Biochemist: The target, from glutamine-hydrolyzing carbamoyl-phosphate synthase, has this sequence: MRVAYRTFNKPIFGICMGNQIMGLAAGLEAYKLPFGNRGHNQPAVNLTNGQCVITSQNHGYALKDDVMPSGWQRYFVNANDGSNEGIRHTFLPFSSVQFHPEAKGGPQDTRYLFDSFLTQVREFKAQRQELSEQQECVMGNAAQSAEPMAARA

The starting minibinder is: QKIETFDNPEDAAKYLLEELDEVERLYEEGLYEDDDPANVGFLVRLDENDDIVIAKFTEDEFEEFFESLIYNQ

This is the structural model for those sequences.
């Protein structure tokens, strides 16, 4: 039972084959699609909010997501064939997408995915700073009687 | 494999989008097939200094690299 990497909850975001890598590490298997999902007008449904986004896809394998490991859930699925297009952990800052977020020529439908990763980074840094302040408070011997610690520092 | 580190998120986002745009450009040029080098992946994470690291992989490299990030983080 390896607990060490759970105490290092630094955000990880996988893209394209990064989705397959994250899925394998989570305990999913991958399978070969009959013809692949290829094209830059492929619809993907964000299962967390039900929104459909247009994506660029080029992959010959997909994660088998019919039974998800504990703590993991489907994130995106291809609207045409139901194949996996992303996974995420329910409370750890791990997520991934199979499709290619587009930068040019398409809508900016997937830019928010990188913004979501940055939000997870901010939350990670804030949590680490909170723990550091708690340790500092426990170790601290208040030098002066006027310290406002009891009022909440 | 190609690993890039960024100390600000805007530069990281710009780099990632440019790399993904190159993949799309290869697709539009008809170079996208199963045996095409366009089978790539990316992992975005933080290093020990909390700088953003973007790692670009080919298919042959990704399992070993991701396991290293998870188990040794």
């Amino acid at each position: 039972m390896r607990v060490a990497y759970r105490t290092f909850n630094k955000p990880i975001f996988g893209i394209c084959m990064g989705n397959q890598i994250m899925g394998l590490a989570a305990g999913l298997e991958a399978y070969k699609l009959p013809f692949g999902n290829r094209g830059h007008n492929q619809p993907a449904v964000n299962l967390t909010n039900g929104q459909c986004v247009i994506t660029s896809q080029n992959h010959g394998y997909a994660l088998k997501d019919d039974v998800m490991p504990s703590g993991w859930q489907r994130y995106f699925v291809n609207a045409n064939d139901g194949s996996n297009e992303g996974i995420r952990h329910t409370f750890l800052p791990f997520s991934s997408v199979q499709f290619h977020p587009e930068a040019k020529g398409g809508p900016q439908d997937t830019r928010y995915l990188f913004d979501s990763f940055l939000t997870q980074v901010r939350e990670f840094k804030a949590q680490r700073q909170e723990l550091s302040e708690q340790q500092e408070c426990v170790m601290g011997n208040a030098a002066q009687s006027a310290e406002p610690m009891a009022a909440r520092a | 494999q190609k690993i890039e580190t960024f100390d600000n998120p805007e530069d990281a986002a710009k780099y990632l989008l440019e790399e993904l745009d190159e993949v799309e450009r290869l697709y539009e040029e008809g170079l996208y097939e199963d045996d095409d080098p366009a089978n790539v992946g990316f992992l975005v994470r933080l290093d020990e200094n909390d700088d953003i690291v973007i790692a670009k992989f080919t298919e042959d490299e990704f399992e070993e690299f991701f396991e290293s990030l998870i188990y040794n983080q």

What does the site look like?

Structural biologist: The binder's second strand pairs with the target's backbone at F13 and I15. Its helices flank that pairing, one against target F114 and L118, the other against target M17, I21 and A25. The structures and binding effects here are all predicted, not measured.

Biochemist: Start with L20M+E63L. Binder L20, in the first helix, touches target P101, while E63, in the second, has no steady contact. What happens to binding strength?

Structural biologist: It is predicted to decrease. M20 adds target H100, and L63 finds no lasting partner. The contacts don't explain the loss.

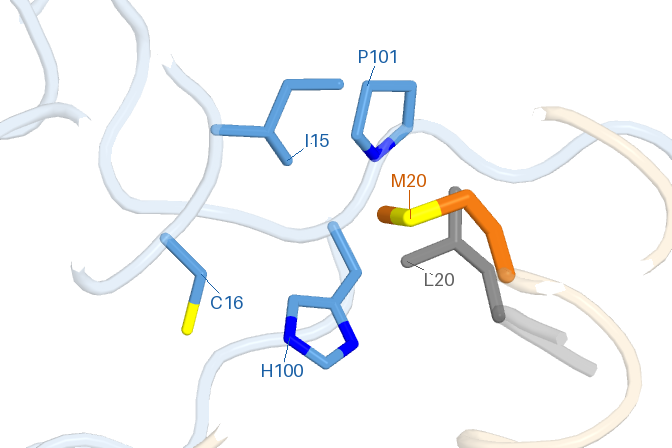
L20M near target H100 and P101, with the old side chain gray, the new one orange and target residues blue. Dashes in these pictures mark polar contacts in a single prediction; only those that persist from model to model count as bonds in the text.

Biochemist: Next is V44G+F66L. Strand residue V44 pairs with target F13 and packs against it and F117; F66, in the second helix, covers target I21 and A25. Is the effect positive, negative or null?

Structural biologist: Negative, as modelled. G44 keeps only the backbone hydrogen bond, and L66 touches target L24 instead. Both remove hydrophobic bulk, which probably costs packing.

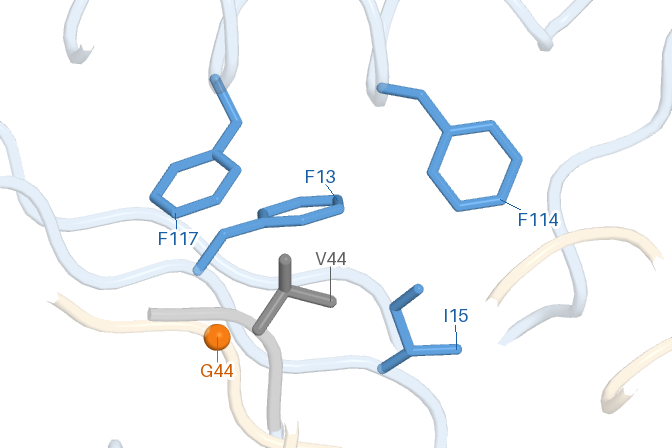
V44G beside target F13 and F117.

Biochemist: Does G41L+E63L improve affinity? G41, in the pairing strand, grazes the target from I15 to G18.

Structural biologist: No, predicted affinity drops sharply, and no reliable pose emerges. Glycine lets backbones approach closely, so leucine may simply not fit.

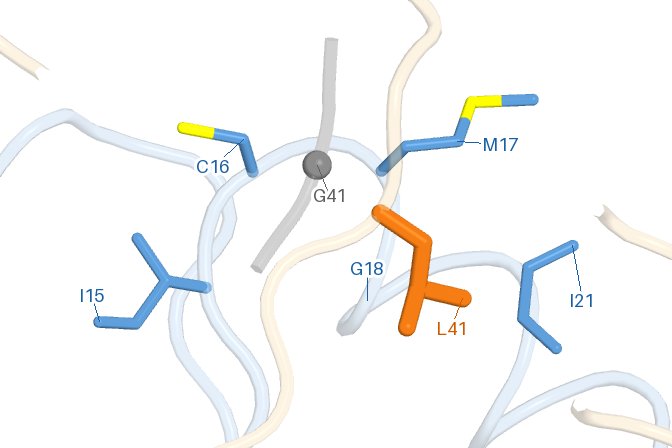
G41L by target I15 through G18.

Biochemist: Could G41H+F62I give a tighter hold? That changes the same glycine, plus second-helix F62, which rests on target M17 and I21.

Structural biologist: No, the computed hold is far looser, again without a trustworthy pose. Crowding at 41 is plausible, though F62I may contribute.

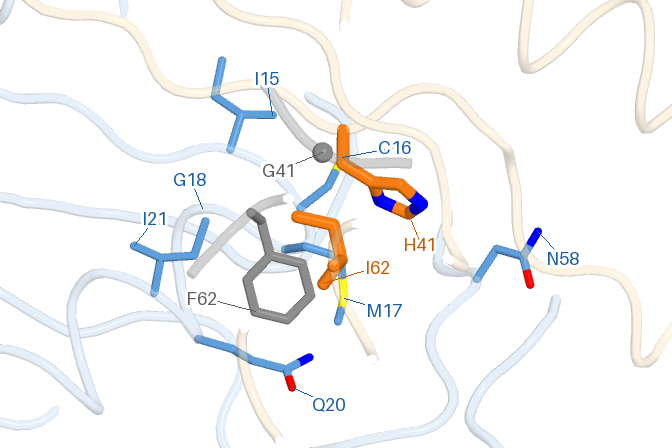
G41H+F62I around target M17, G18 and I21.

Biochemist: L46, further along the strand, lies against target V121 and F124. Where does L46F land relative to the parent sequence?

Structural biologist: Below it, in the predictions. The ring adds target K10, P11 and K125, and contacts along the binder's first helix rearrange. Perhaps it reaches more residues but fits less comfortably.

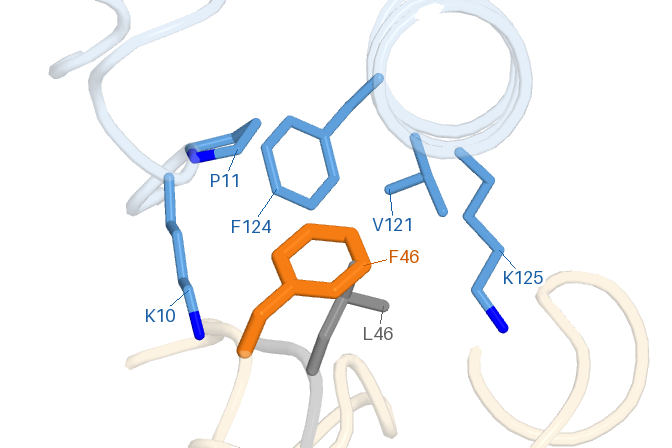
L46F among target K10, P11, V121, F124 and K125.

Biochemist: What does Q73R do to binding strength? That terminal glutamine has no consistent target contact.

Structural biologist: Predicted strength is essentially unaffected. Arginine finds no steady partner either, presumably being too far away.

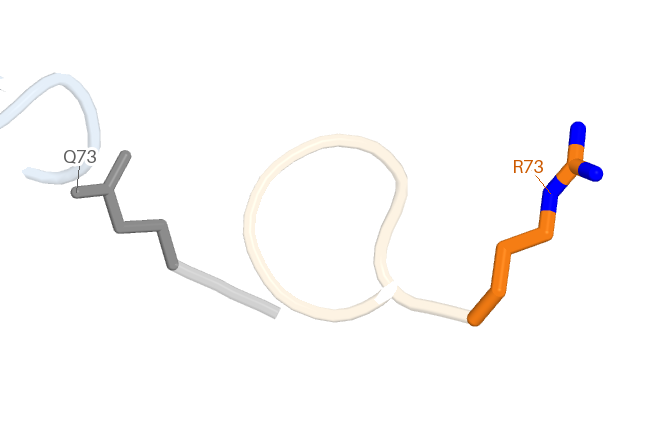
Q73R, with the old binder laid onto the new pose and no target residue close enough to draw.

Biochemist: G41A+F66W changes the glycine near target M17 and the ring on target I21 and A25. Positive, negative or null?

Structural biologist: The prediction is negative. A41 presses on target M17, W66 trades I21 for L24, and the pose shifts. Either enlargement could be displacing the binder.

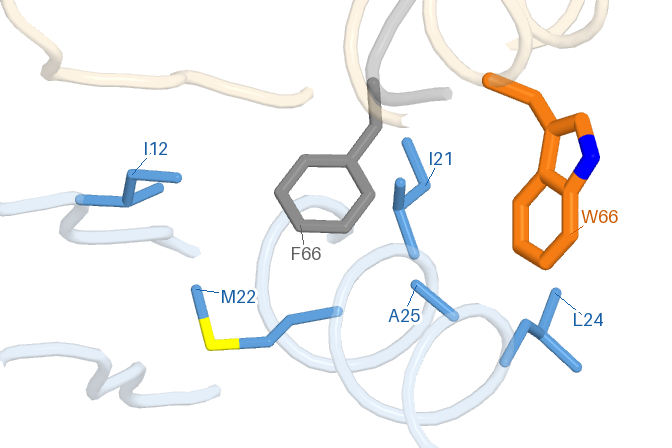
F66W near target I21, L24 and A25.

Biochemist: Is affinity better with V23L+L46V? First-helix V23 just brushes target H100, and L46 sits on target V121 and F124.

Structural biologist: No, it is expected to drop. L23 makes no steady contact, while V46 touches target K10 and F124 but loses V121. Valine may fill that spot less well.

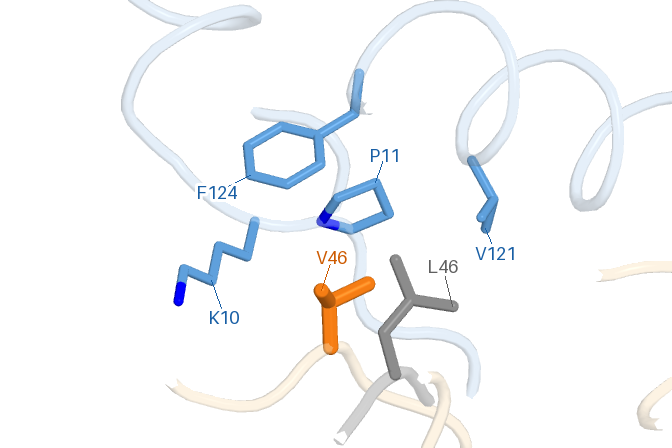
L46V with target K10, P11, V121 and F124.

Biochemist: Could D34E+L46V tighten the hold? Alongside that same leucine, it changes loop residue D34, which skims target R38.

Structural biologist: No, the modelled hold is looser. Yet E34 forms a salt bridge with target K32, and V46 keeps V121 and F124 while adding a backbone bond to P11. These contacts don't explain it, though both valine variants lose.

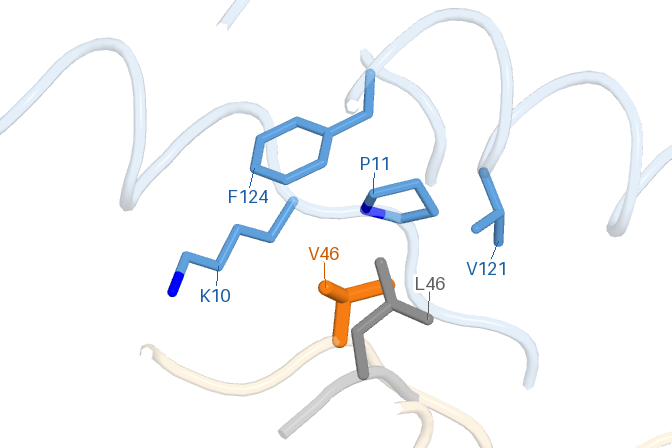
L46V against target P11, V121 and F124.

Biochemist: Where does L46E+F66L land? It replaces the residues on target V121 and F124 and on target I21 and A25.

Structural biologist: Far below the parent sequence, with no dependable pose predicted. F66L appeared earlier without that collapse, so I suspect the charge placed against a hydrophobic patch.

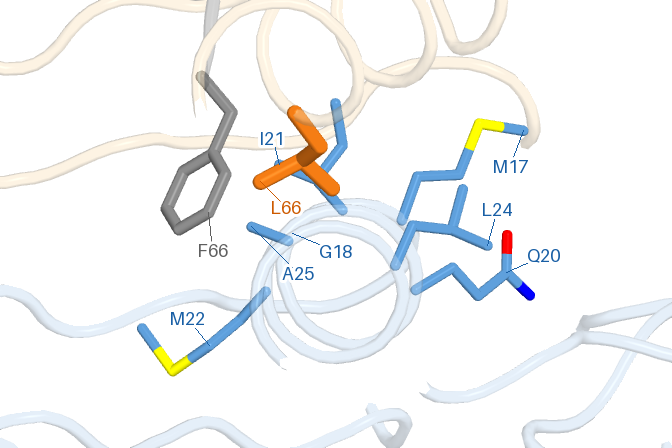
F66L near target I21, L24 and A25, with the variant laid onto the earlier design's pose.

Biochemist: First-helix Y27 leans on target G39 and H40. How does Y27D affect binding strength?

Structural biologist: The computed strength is about unchanged. Aspartate only grazes target N58, suggesting the ring's contacts contribute little.

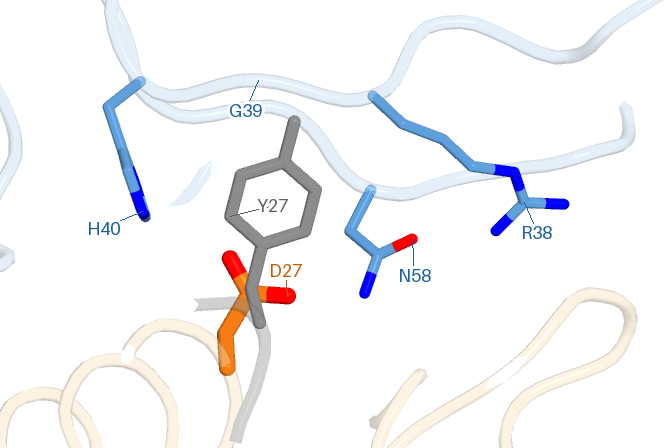
Y27D near target G39, H40 and N58.

Biochemist: G41V+F66Y alters the glycine beside target I15 to G18 and the ring on target I21 and A25. Which way does affinity go?

Structural biologist: Strongly negative in the predictions, with no credible pose. Every replacement of G41 has lost, consistent with a lack of room, although none was tested alone.

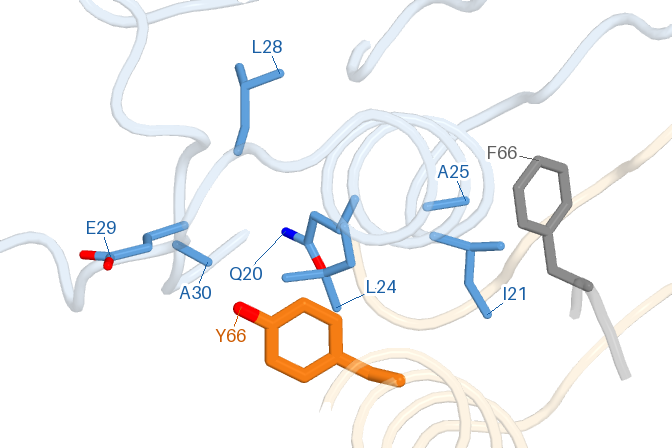
F66Y near target I21, L24 and A25, with the variant laid onto the earlier design's pose.

Biochemist: Does V44L+F62M improve affinity? V44 packs against target F13 and F117, and F62 against target M17 and I21.

Structural biologist: Yes, predicted affinity improves, and this becomes the parent sequence. L44 keeps its backbone bond and adds target F114; M62 adds target Q20. A longer aliphatic chain and a flexible methionine may fit these surfaces better, but their contributions can't be separated.

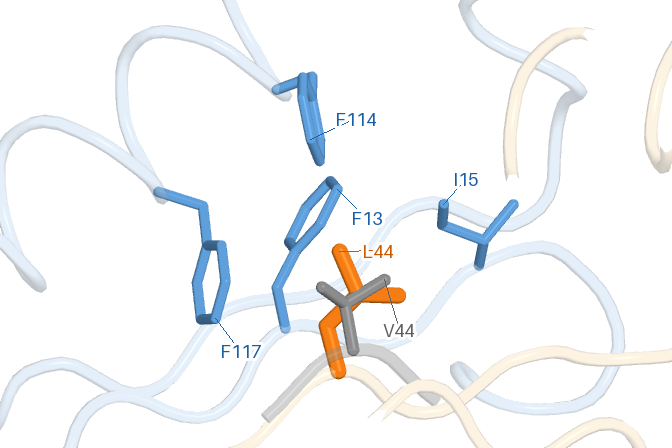
V44L among target F13, F114 and F117.

Biochemist: Could D50Y+E59M tighten the hold? D50, in the third strand, forms salt bridges with target K10 and R128 and also meets F124 and K125. Loop residue E59 touches target M17.

Structural biologist: No, the predicted hold is much looser. M59 still touches target M17, and Y50 hydrogen-bonds to R128, but both salt bridges vanish. Losing the acid between two positive charges is the likely cost.

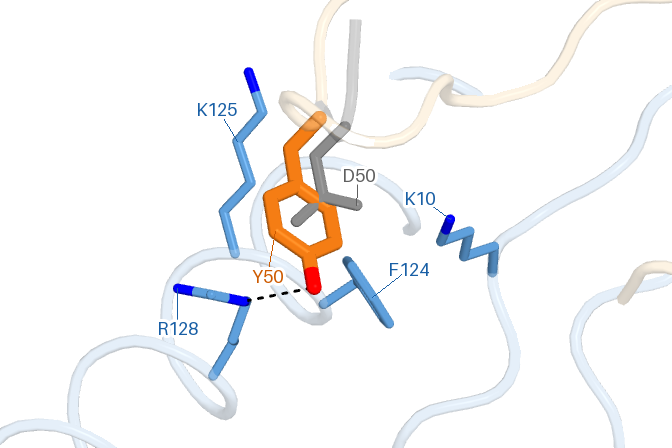
D50Y beside target K10, F124, K125 and R128.

Biochemist: Where does A13V+V40I land? First-helix A13 touches target F114, and strand residue V40 lightly meets target C16 and M17.

Structural biologist: Above the parent sequence, as computed, so both mutations carry forward. V13 packs against target L118, and I40 makes a backbone hydrogen bond with target M17. Binder L17 and L20 take up target F114 as L44 leaves it. Snugger helix packing or extended strand pairing could be responsible.

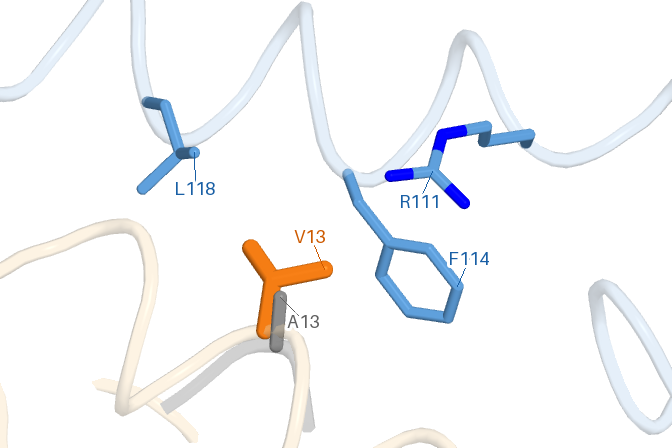
A13V near target F114 and L118.

Biochemist: Strand residue R45 has only glancing contact with target P11, I12 and F117. What is the impact of R45D?

Structural biologist: Predicted binding strength decreases. D45 remains marginal, while binder L20 loses target F114 and binder F57 loses target M17. Aspartate is a poor strand former, so the effect may be indirect.

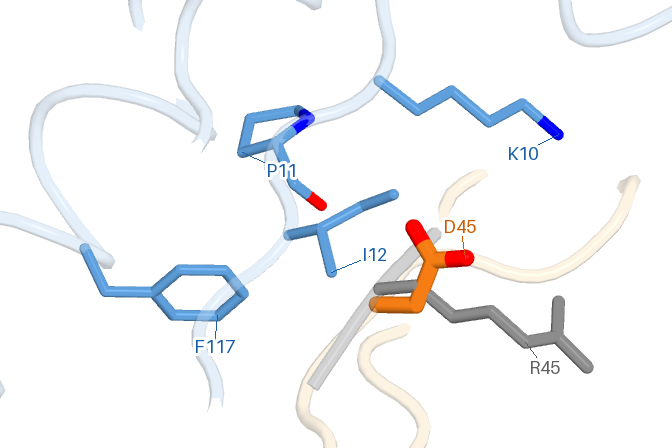
R45D by target K10, P11, I12 and F117.

Biochemist: Second-helix F65 rests on target I21. Is F65A positive, negative or null?

Structural biologist: Positive, by prediction, and it joins the parent sequence. Alanine hardly reaches target I21, but binder F66 now packs there and binder L69 reaches target I12. Removing the ring probably lets its neighbors settle in.

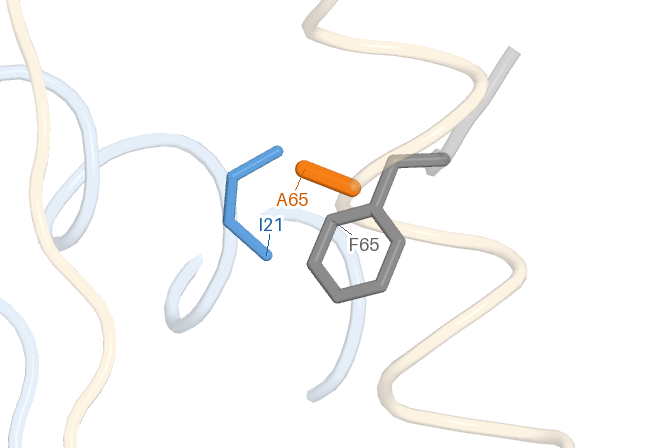
F65A beside target I21.

Biochemist: Does I70Y improve affinity? I70, late in that helix, skims target A25.

Structural biologist: No, modelled affinity is steady. Tyrosine also just skims it, so this position seems peripheral.

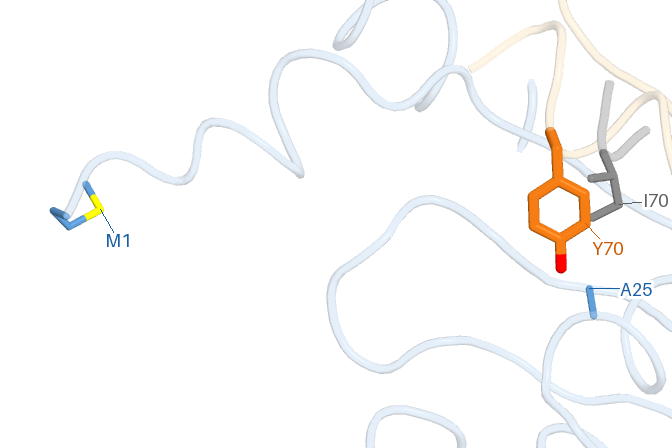
I70Y near target M1 and A25.

Biochemist: Could E59F+I70E give a tighter hold? E59 touches target M17, and I70 has that light contact with target A25.

Structural biologist: No, the expected hold stays similar, so neither is kept. F59 still meets target M17, and E70 has no steady partner. Position 59 appears tolerant, which strengthens the suspicion against D50Y earlier.

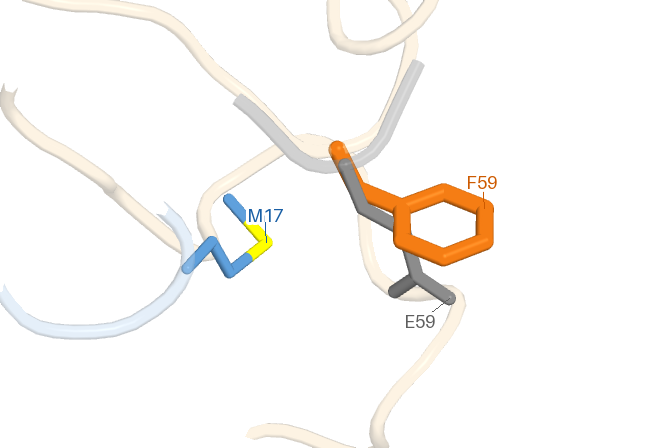
E59F beside target M17.

Biochemist: Which design is best overall?

Structural biologist: The one carrying A13V+V40I+V44L+F62M+F65A, predicted to be far better than the start, with a confidently modelled interface: QKIETFDNPEDAVKYLLEELDEVERLYEEGLYEDDDPANIGFLLRLDENDDIVIAKFTEDEMEEAFESLIYNQ

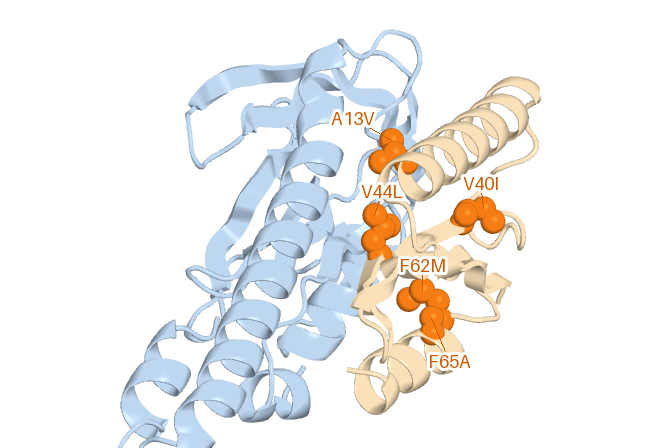
The final complex, with the target pale blue, the binder pale orange and side chains that differ from the start as orange spheres.

Biochemist: So what does this target want from a binder?

Structural biologist: The predictions favor a strand paired through binder F42 and L44 with target I15 and F13, keeping glycine at 41 and leucine at 46. They favor an acid at 50, between target K10 and R128. On one side, aliphatic binder residues V13, L16, L17 and L20 cover target F114 and L118. On the other, binder F57, M62 and F66 surround target I21, helped by a small residue at 65. The gains from V44L+F62M and A13V+V40I belong to those pairs, not to any single mutation.

The predictions argue against a side chain at 41, stripping the one at 44, charge or a different size at 46, and aspartate at 45. Binder positions 27, 59, 70 and 73 tolerate the changes tried, and extra contacts alone are no guide to better predicted binding.